The starting design was a 94-residue helical minibinder directed against a bacterial pyridoxamine 5'-phosphate oxidase N-terminal domain-containing protein. All structures and binding outcomes described here were computed, and none was checked by experiment.

Target sequence: MMLEEMKALAREKNSCVLATIVDSKPYCSLMAYVTNAACTEIYMVTHRKTQKFKNLAANPAVSLMIDTRDTSPRSEAKAMTVAGTYRKITDPAKEQAVRRKLLSAHPHLSEFMDQADAEIIQIEIKSFLLLNGLTRASFQDLPDTIS

Starting binder sequence: SKDKKIAEEILEAVYKELSKYIDKKNYKEAFKVLEFRFKEVANSNLSKKLKLDIFLQLIAMYALVKQYSDESDKKIAEKVMKEFAKLLKKVKSQ

Co-folded model of the target and the binder:
Amino acid sequence: MMLEEMKALAREKNSCVLATIVDSKPYCSLMAYVTNAACTEIYMVTHRKTQKFKNLAANPAVSLMIDTRDTSPRSEAKAMTVAGTYRKITDPAKEQAVRRKLLSAHPHLSEFMDQADAEIIQIEIKSFLLLNGLTRASFQDLPDTIS
Amino acid sequence: SKDKKIAEEILEAVYKELSKYIDKKNYKEAFKVLEFRFKEVANSNLSKKLKLDIFLQLIAMYALVKQYSDESDKKIAEKVMKEFAKLLKKVKSQ
Repeated sequence: MMLEEMKALAREKNSCVLATIVDSKPYCSLMAYVTNAACTEIYMVTHRKTQKFKNLAANPAVSLMIDTRDTSPRSEAKAMTVAGTYRKITDPAKEQAVRRKLLSAHPHLSEFMDQADAEIIQIEIKSFLLLNGLTRASFQDLPDTIS
Repeated sequence: SKDKKIAEEILEAVYKELSKYIDKKNYKEAFKVLEFRFKEVANSNLSKKLKLDIFLQLIAMYALVKQYSDESDKKIAEKVMKEFAKLLKKVKSQ
């Protein structure tokens, strides 16, 4: 039940903040994204020449934050952190499917994604932490094969 | 695990205080909360690995506050980010 709520939040929103750390330097940015159907991966696009991409190549650990204050101004606004790991997509068929999914959800990215150094970012979700304003927070690991 | 529970409790406490100031549109105090909590974690007895994991999520919270803030908050936002970088360097050198 709690995991489905977290997945629903990730599907409902289409933008997040992204945080990385490289060489003791923090970086953050706003990112458009989509998820896979199982909501185990998050996809974004950047350019290979940016500091953002160089950071991911050097340190794949990321944190995202998704928040509903802009679409739910009531006391029911929710926020969620997502811990994840950058992974390169190596399957061309998957890259094409992800590209189509990104363009469908974010048509304005067409020109950006047509550029020669455009790179699809895959983030493998490690965990969710649902924060619920002042009332509760919950943590939900994705299935873990280690006991 | 015990480390995950410690991190969750810290992040929940930070967000609870932070969200109060965001809701009041008092982003200056929201940035001050983040600076204080980052320093508190940096100076704690927590492991280096756990500190770095928490820092990454605090930086995400910073990015959220910055998204809502405006030009009048730029000075405090820049000051806090510089402090984050200083504290990160200190922790990584331990």

The binder's third helix lay across the target's strands, with L56 and I59 against the patch around target A19 and I21, and Y68 hydrogen-bonded to target D67. Its first helix ran from target F139 and L129 to the loop bearing R69, while its fourth rested against target P26. Substitutions were made in the binder, and each mutant was compared with the incumbent, the best design up to that point.

## Mutant 1: E12M+K89H

In the E12M+K89H variant, the binder's predicted hold on the target was much weaker. In the first helix, M12 lay against target A137 as the glutamate had, and in the fourth, H89 only grazed target S24, like the lysine. These similar contacts did not explain the loss. The starting design remained the incumbent.

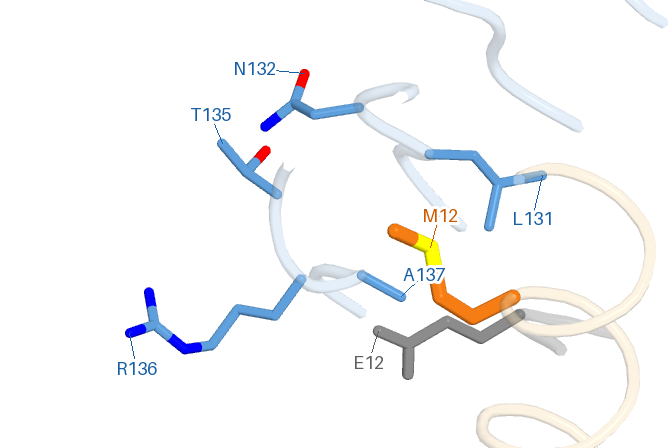
E12M near target R136 and A137, with the old side chain gray, the new one orange and target residues blue. Dashes in these pictures mark polar contacts in a single prediction; the discussion ignores those that don't recur across predictions.

## Mutant 2: Q57H+A85G

With Q57H+A85G, the binder was expected to bind more tightly. Q57, in the third helix, had hydrogen-bonded to target T81. Histidine kept that bond, added one to target S63 and rested against both residues and A83, suggesting that a compact polar ring suited these small side chains. In the fourth helix, G85 largely gave up alanine's contact with target P26. The pair was carried forward, although neither substitution had been tested alone.

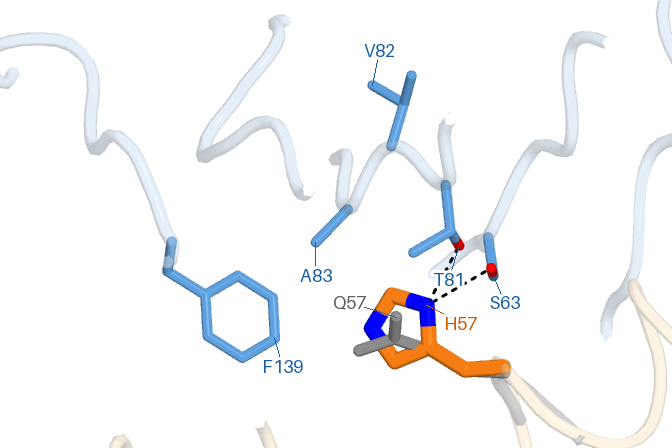
Q57H beside target S63, T81 and A83.

## Mutant 3: E8F+H57Y

Making E8F+H57Y sent predicted binding sharply down. F8, in the first helix, touched target L129 and F139 but lacked the glutamate's hydrogen bond to the F139 backbone. Y57 touched only target T81 and lost histidine's hydrogen bonds. Neighboring binder L56 also lost contact with target A19 and S63, so the larger ring may have unseated the helix. The incumbent stayed.

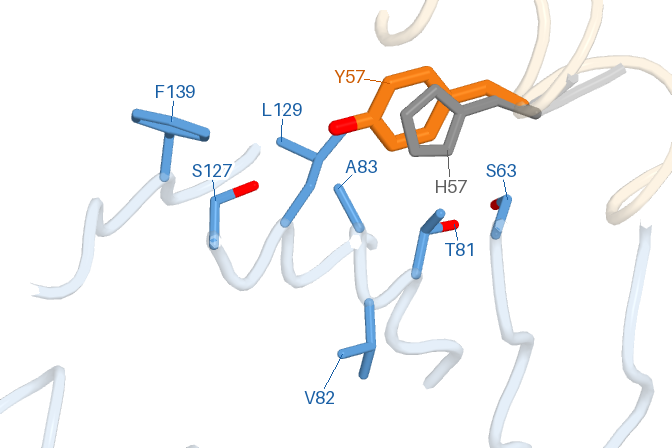
H57Y beside target S63, T81 and A83.

## Mutant 4: I22M+K25D

When I22M+K25D was made, binding was predicted to be better. M22, late in the first helix, leaned on target R69 as isoleucine had. In the following loop, K25 had made no lasting contact, whereas D25 formed a salt bridge with target R74. Placing a negative charge where a positive one had been, near an arginine, plausibly helped, though methionine may have contributed. This mutant became the incumbent, despite losing the contact between binder H57 and target T81.

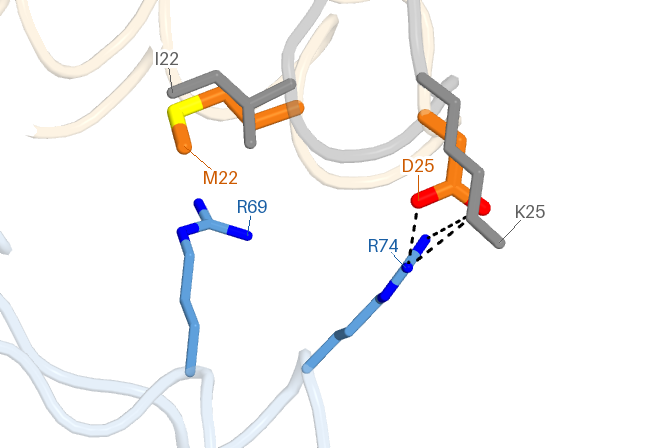
I22M and K25D with target R69 and R74.

## Mutant 5: S19D+M22Y

The S19D+M22Y variant had a weaker predicted hold. In the first helix, S19 had only brushed target R69, and D19 formed a salt bridge with it. Y22 kept methionine's contact with R69 and added a backbone hydrogen bond to target R74, while binder D23 lost its packing against R74. Crowding around the arginines may have outweighed the new bonds. The pair was dropped.

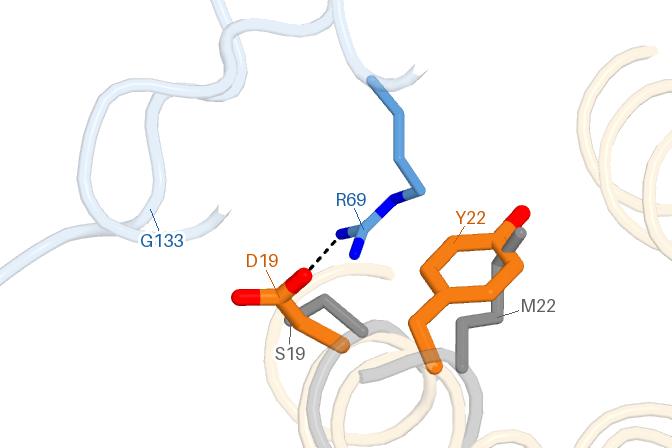
S19D and M22Y near target R69 and G133, with the old binder overlaid on the new pose.

## Mutant 6: K16S+I59V

With K16S+I59V, the binder was expected to bind far less tightly. K16, in the first helix, had no persistent partner, and serine scarcely reached target G133. V59 met the same target residues as isoleucine: A19, I21 and P26. Being one carbon smaller, it may have filled this hydrophobic patch less well, but the contacts did not settle the cause. The incumbent was retained.

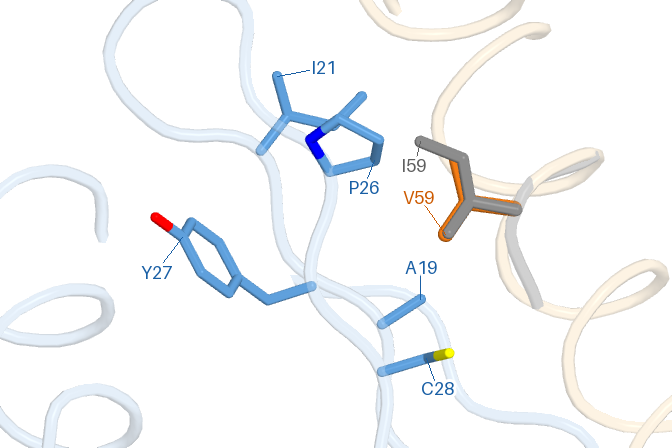
I59V against target A19, I21 and P26.

## Mutant 7: S19F+D25S

Introducing S19F+D25S lowered predicted binding greatly. F19 traded serine's faint contact with target R69 for packing against target L134. S25 lost the salt bridge to target R74, and binder D23 lost its bridge to target R69. The new hydrophobic contact apparently could not replace these charge pairs, and neither substitution was kept.

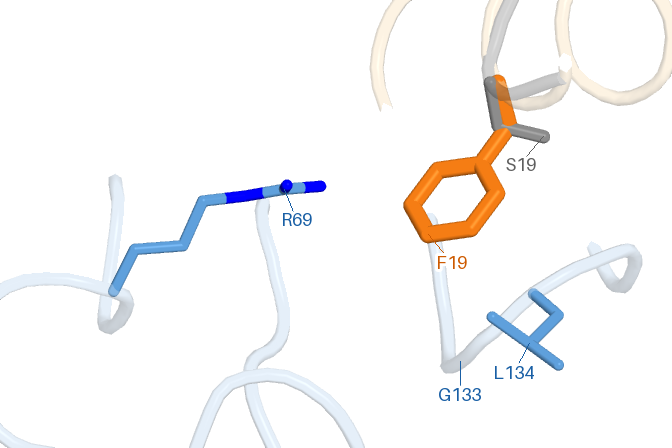
S19F near target R69 and L134, with the old binder overlaid on the new pose.

## Mutant 8: L11N+Y68K

Once L11N+Y68K was made, modelled binding was much poorer. N11, in the first helix, still touched target L129, but set a polar amide against a hydrophobic side chain. Y68 had lain along target D67, R69 and D70, hydrogen-bonding to D67 and the D70 backbone. Lysine offered only a salt bridge to D67. Either change could have been costly, and the incumbent stood.

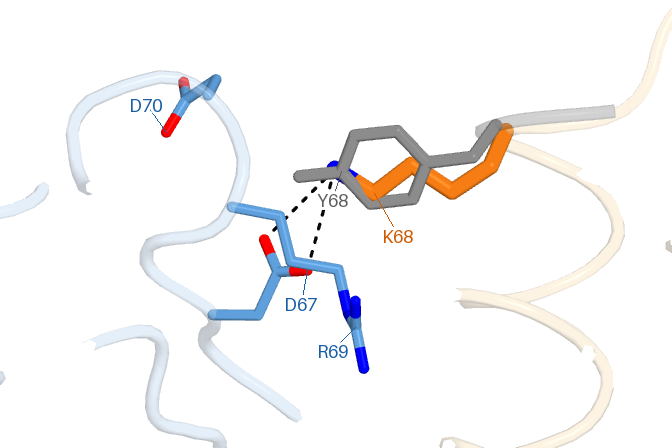
Y68K beside target D67, R69 and D70.

## Mutant 9: L64M+K74E

In the L64M+K74E variant, the predicted hold was essentially unchanged. M64, in the third helix, covered target M65 and D67 as leucine had, a conservative exchange of nonpolar side chains. Position 74, in the fourth helix, made no regular target contact with either charge. The pair was not adopted.

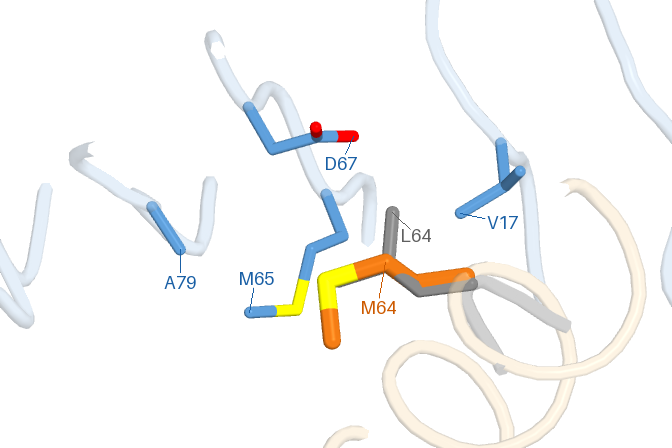
L64M beside target M65 and D67.

## Mutant 10: L56I+L64N

With L56I+L64N, the binder was expected to bind about as tightly. I56 lost target I21 but preserved leucine's other contacts, with target A19, T20 and A61 through S63. N64 still touched target M65 and now hydrogen-bonded to target D67. Lying between a nonpolar and a charged residue, position 64 seemed able to use either chemistry. The incumbent was kept.

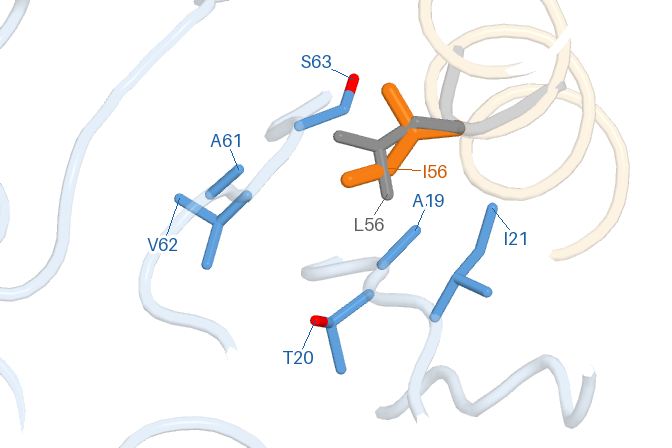
L56I against target A19, T20, I21, A61, V62 and S63.

## Mutant 11: K24A+Y68M

Making K24A+Y68M brought predicted binding down steeply. Position 24, ending the first helix, only skimmed target R74 as either lysine or alanine. M68 retained contact with target R69 but lost tyrosine's packing and hydrogen bonds at target D67 and D70. Together with mutant 8, this suggested that the loop favored both a broad ring and a hydroxyl. The mutant was discarded.

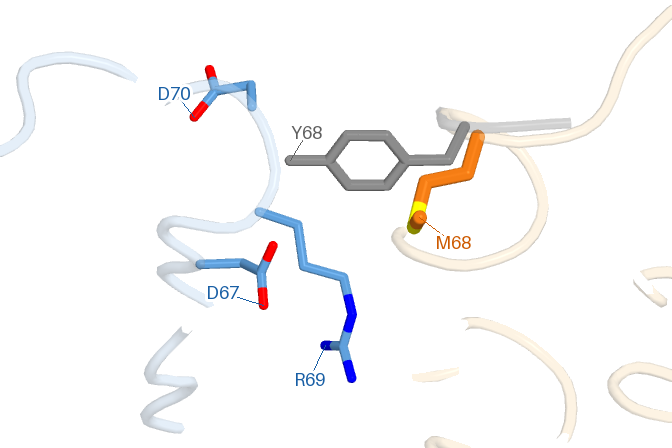
Y68M beside target D67, R69 and D70.

## Mutant 12: L52P+L88F

When L52P+L88F was made, binding was predicted to be far poorer. P52 lost leucine's marginal contact with target I21 and, lacking a backbone amide hydrogen, may have distorted the third helix. In the fourth helix, L88 had spanned target I21, S24 and P26, whereas phenylalanine reached only I21. Binder L56 also slipped from target A19 and T20. The incumbent remained.

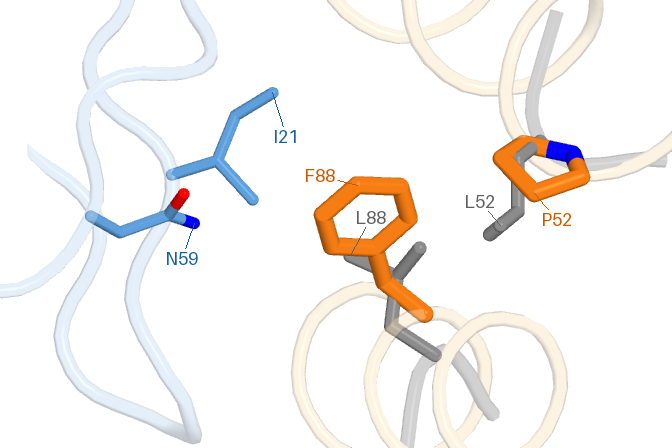
L52P and L88F with target I21 and N59, with the old binder overlaid on the new pose.

## Mutant 13: A63G+Q67K

The A63G+Q67K variant had a stronger predicted hold. In the third helix, G63 gave up most of alanine's contact with target V17 and C28. One turn along, Q67 had made only glancing contacts, but K67 lay against target L30 and formed salt bridges with target D67 and D70. Lysine's hydrocarbon stem and charged tip probably suited this mixed surface, though glycine's share was not isolated. The pair became part of the incumbent.

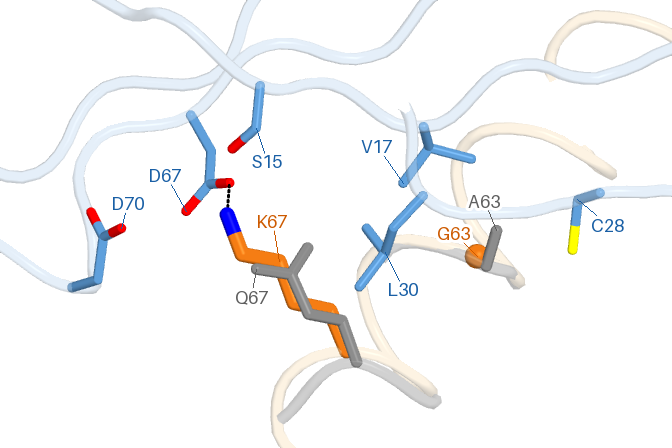
A63G and Q67K among target V17, C28, L30, D67 and D70.

## Mutant 14: V65I+L88I

With V65I+L88I, the binder was expected to bind roughly as tightly. Position 65, in the third helix, stayed clear of the target. I88 preserved leucine's contacts with target I21, S24 and P26, as phenylalanine had not, suggesting a preference for a medium aliphatic side chain. Neither change was carried forward.

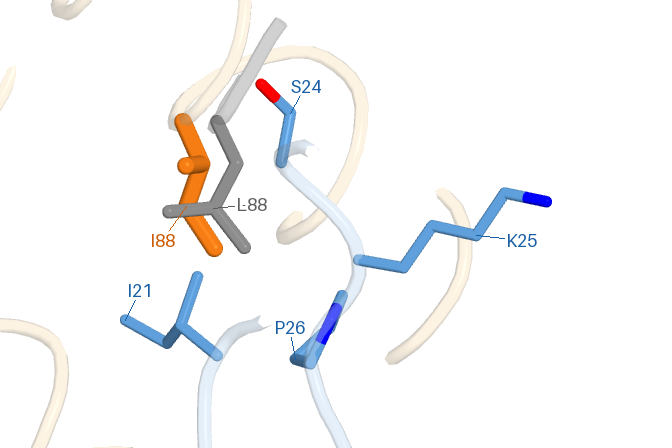
L88I against target I21, S24 and P26.

## Mutant 15: E12A+Y62F

Introducing E12A+Y62F left predicted binding about where it was. A12 touched target L134 in place of the glutamate's partners, L129 and A137. F62, in the third helix, met target C28 as tyrosine had, so the hydroxyl appeared dispensable. The incumbent was retained.

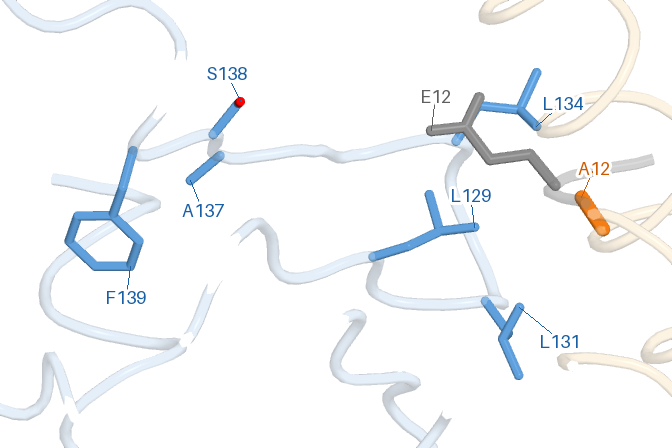
E12A near target L129, L134 and A137.

## The final design

The best design was mutant 13, which carried I22M+K25D+Q57H+A63G+Q67K+A85G. Its interface was modelled with confidence, and it was predicted to bind far better than the starting design.

Final binder sequence: SKDKKIAEEILEAVYKELSKYMDKDNYKEAFKVLEFRFKEVANSNLSKKLKLDIFLHLIAMYGLVKKYSDESDKKIAEKVMKEFGKLLKKVKSQ

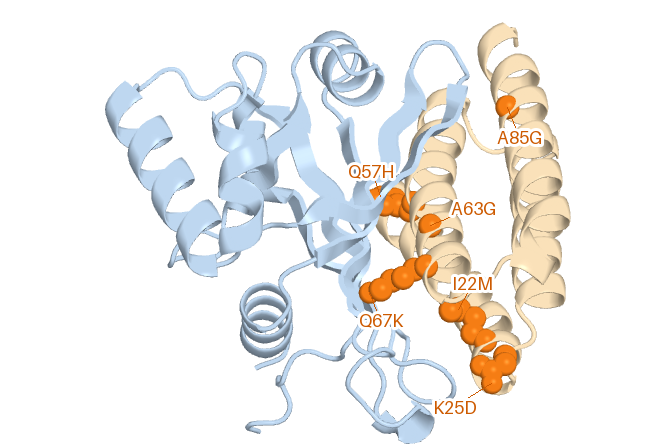
The final complex, with the target pale blue, the binder pale orange and side chains differing from the start shown as orange spheres.

## What the target wanted

The predictions favored aliphatic side chains over the target's A19, I21 and P26 patch: leucine or isoleucine at binder positions 56 and 88, and isoleucine at 59. They also favored binder L11 against target L129 and H57 beside target S63. At the charged edge, the preferred arrangement placed binder D23 and D25 against target R69 and R74, and binder K67 and Y68 against target D67 and D70. Binder positions 62 and 64 tolerated some variation, as did the noncontacting 65 and 74.

The predictions disfavored mutants that replaced Y68, removed D25, shortened I59, made position 11 polar, put proline in the third helix, or placed large rings at binder positions 8, 19, 22, 57 or 88. Because substitutions came in pairs, these individual preferences remained inferences.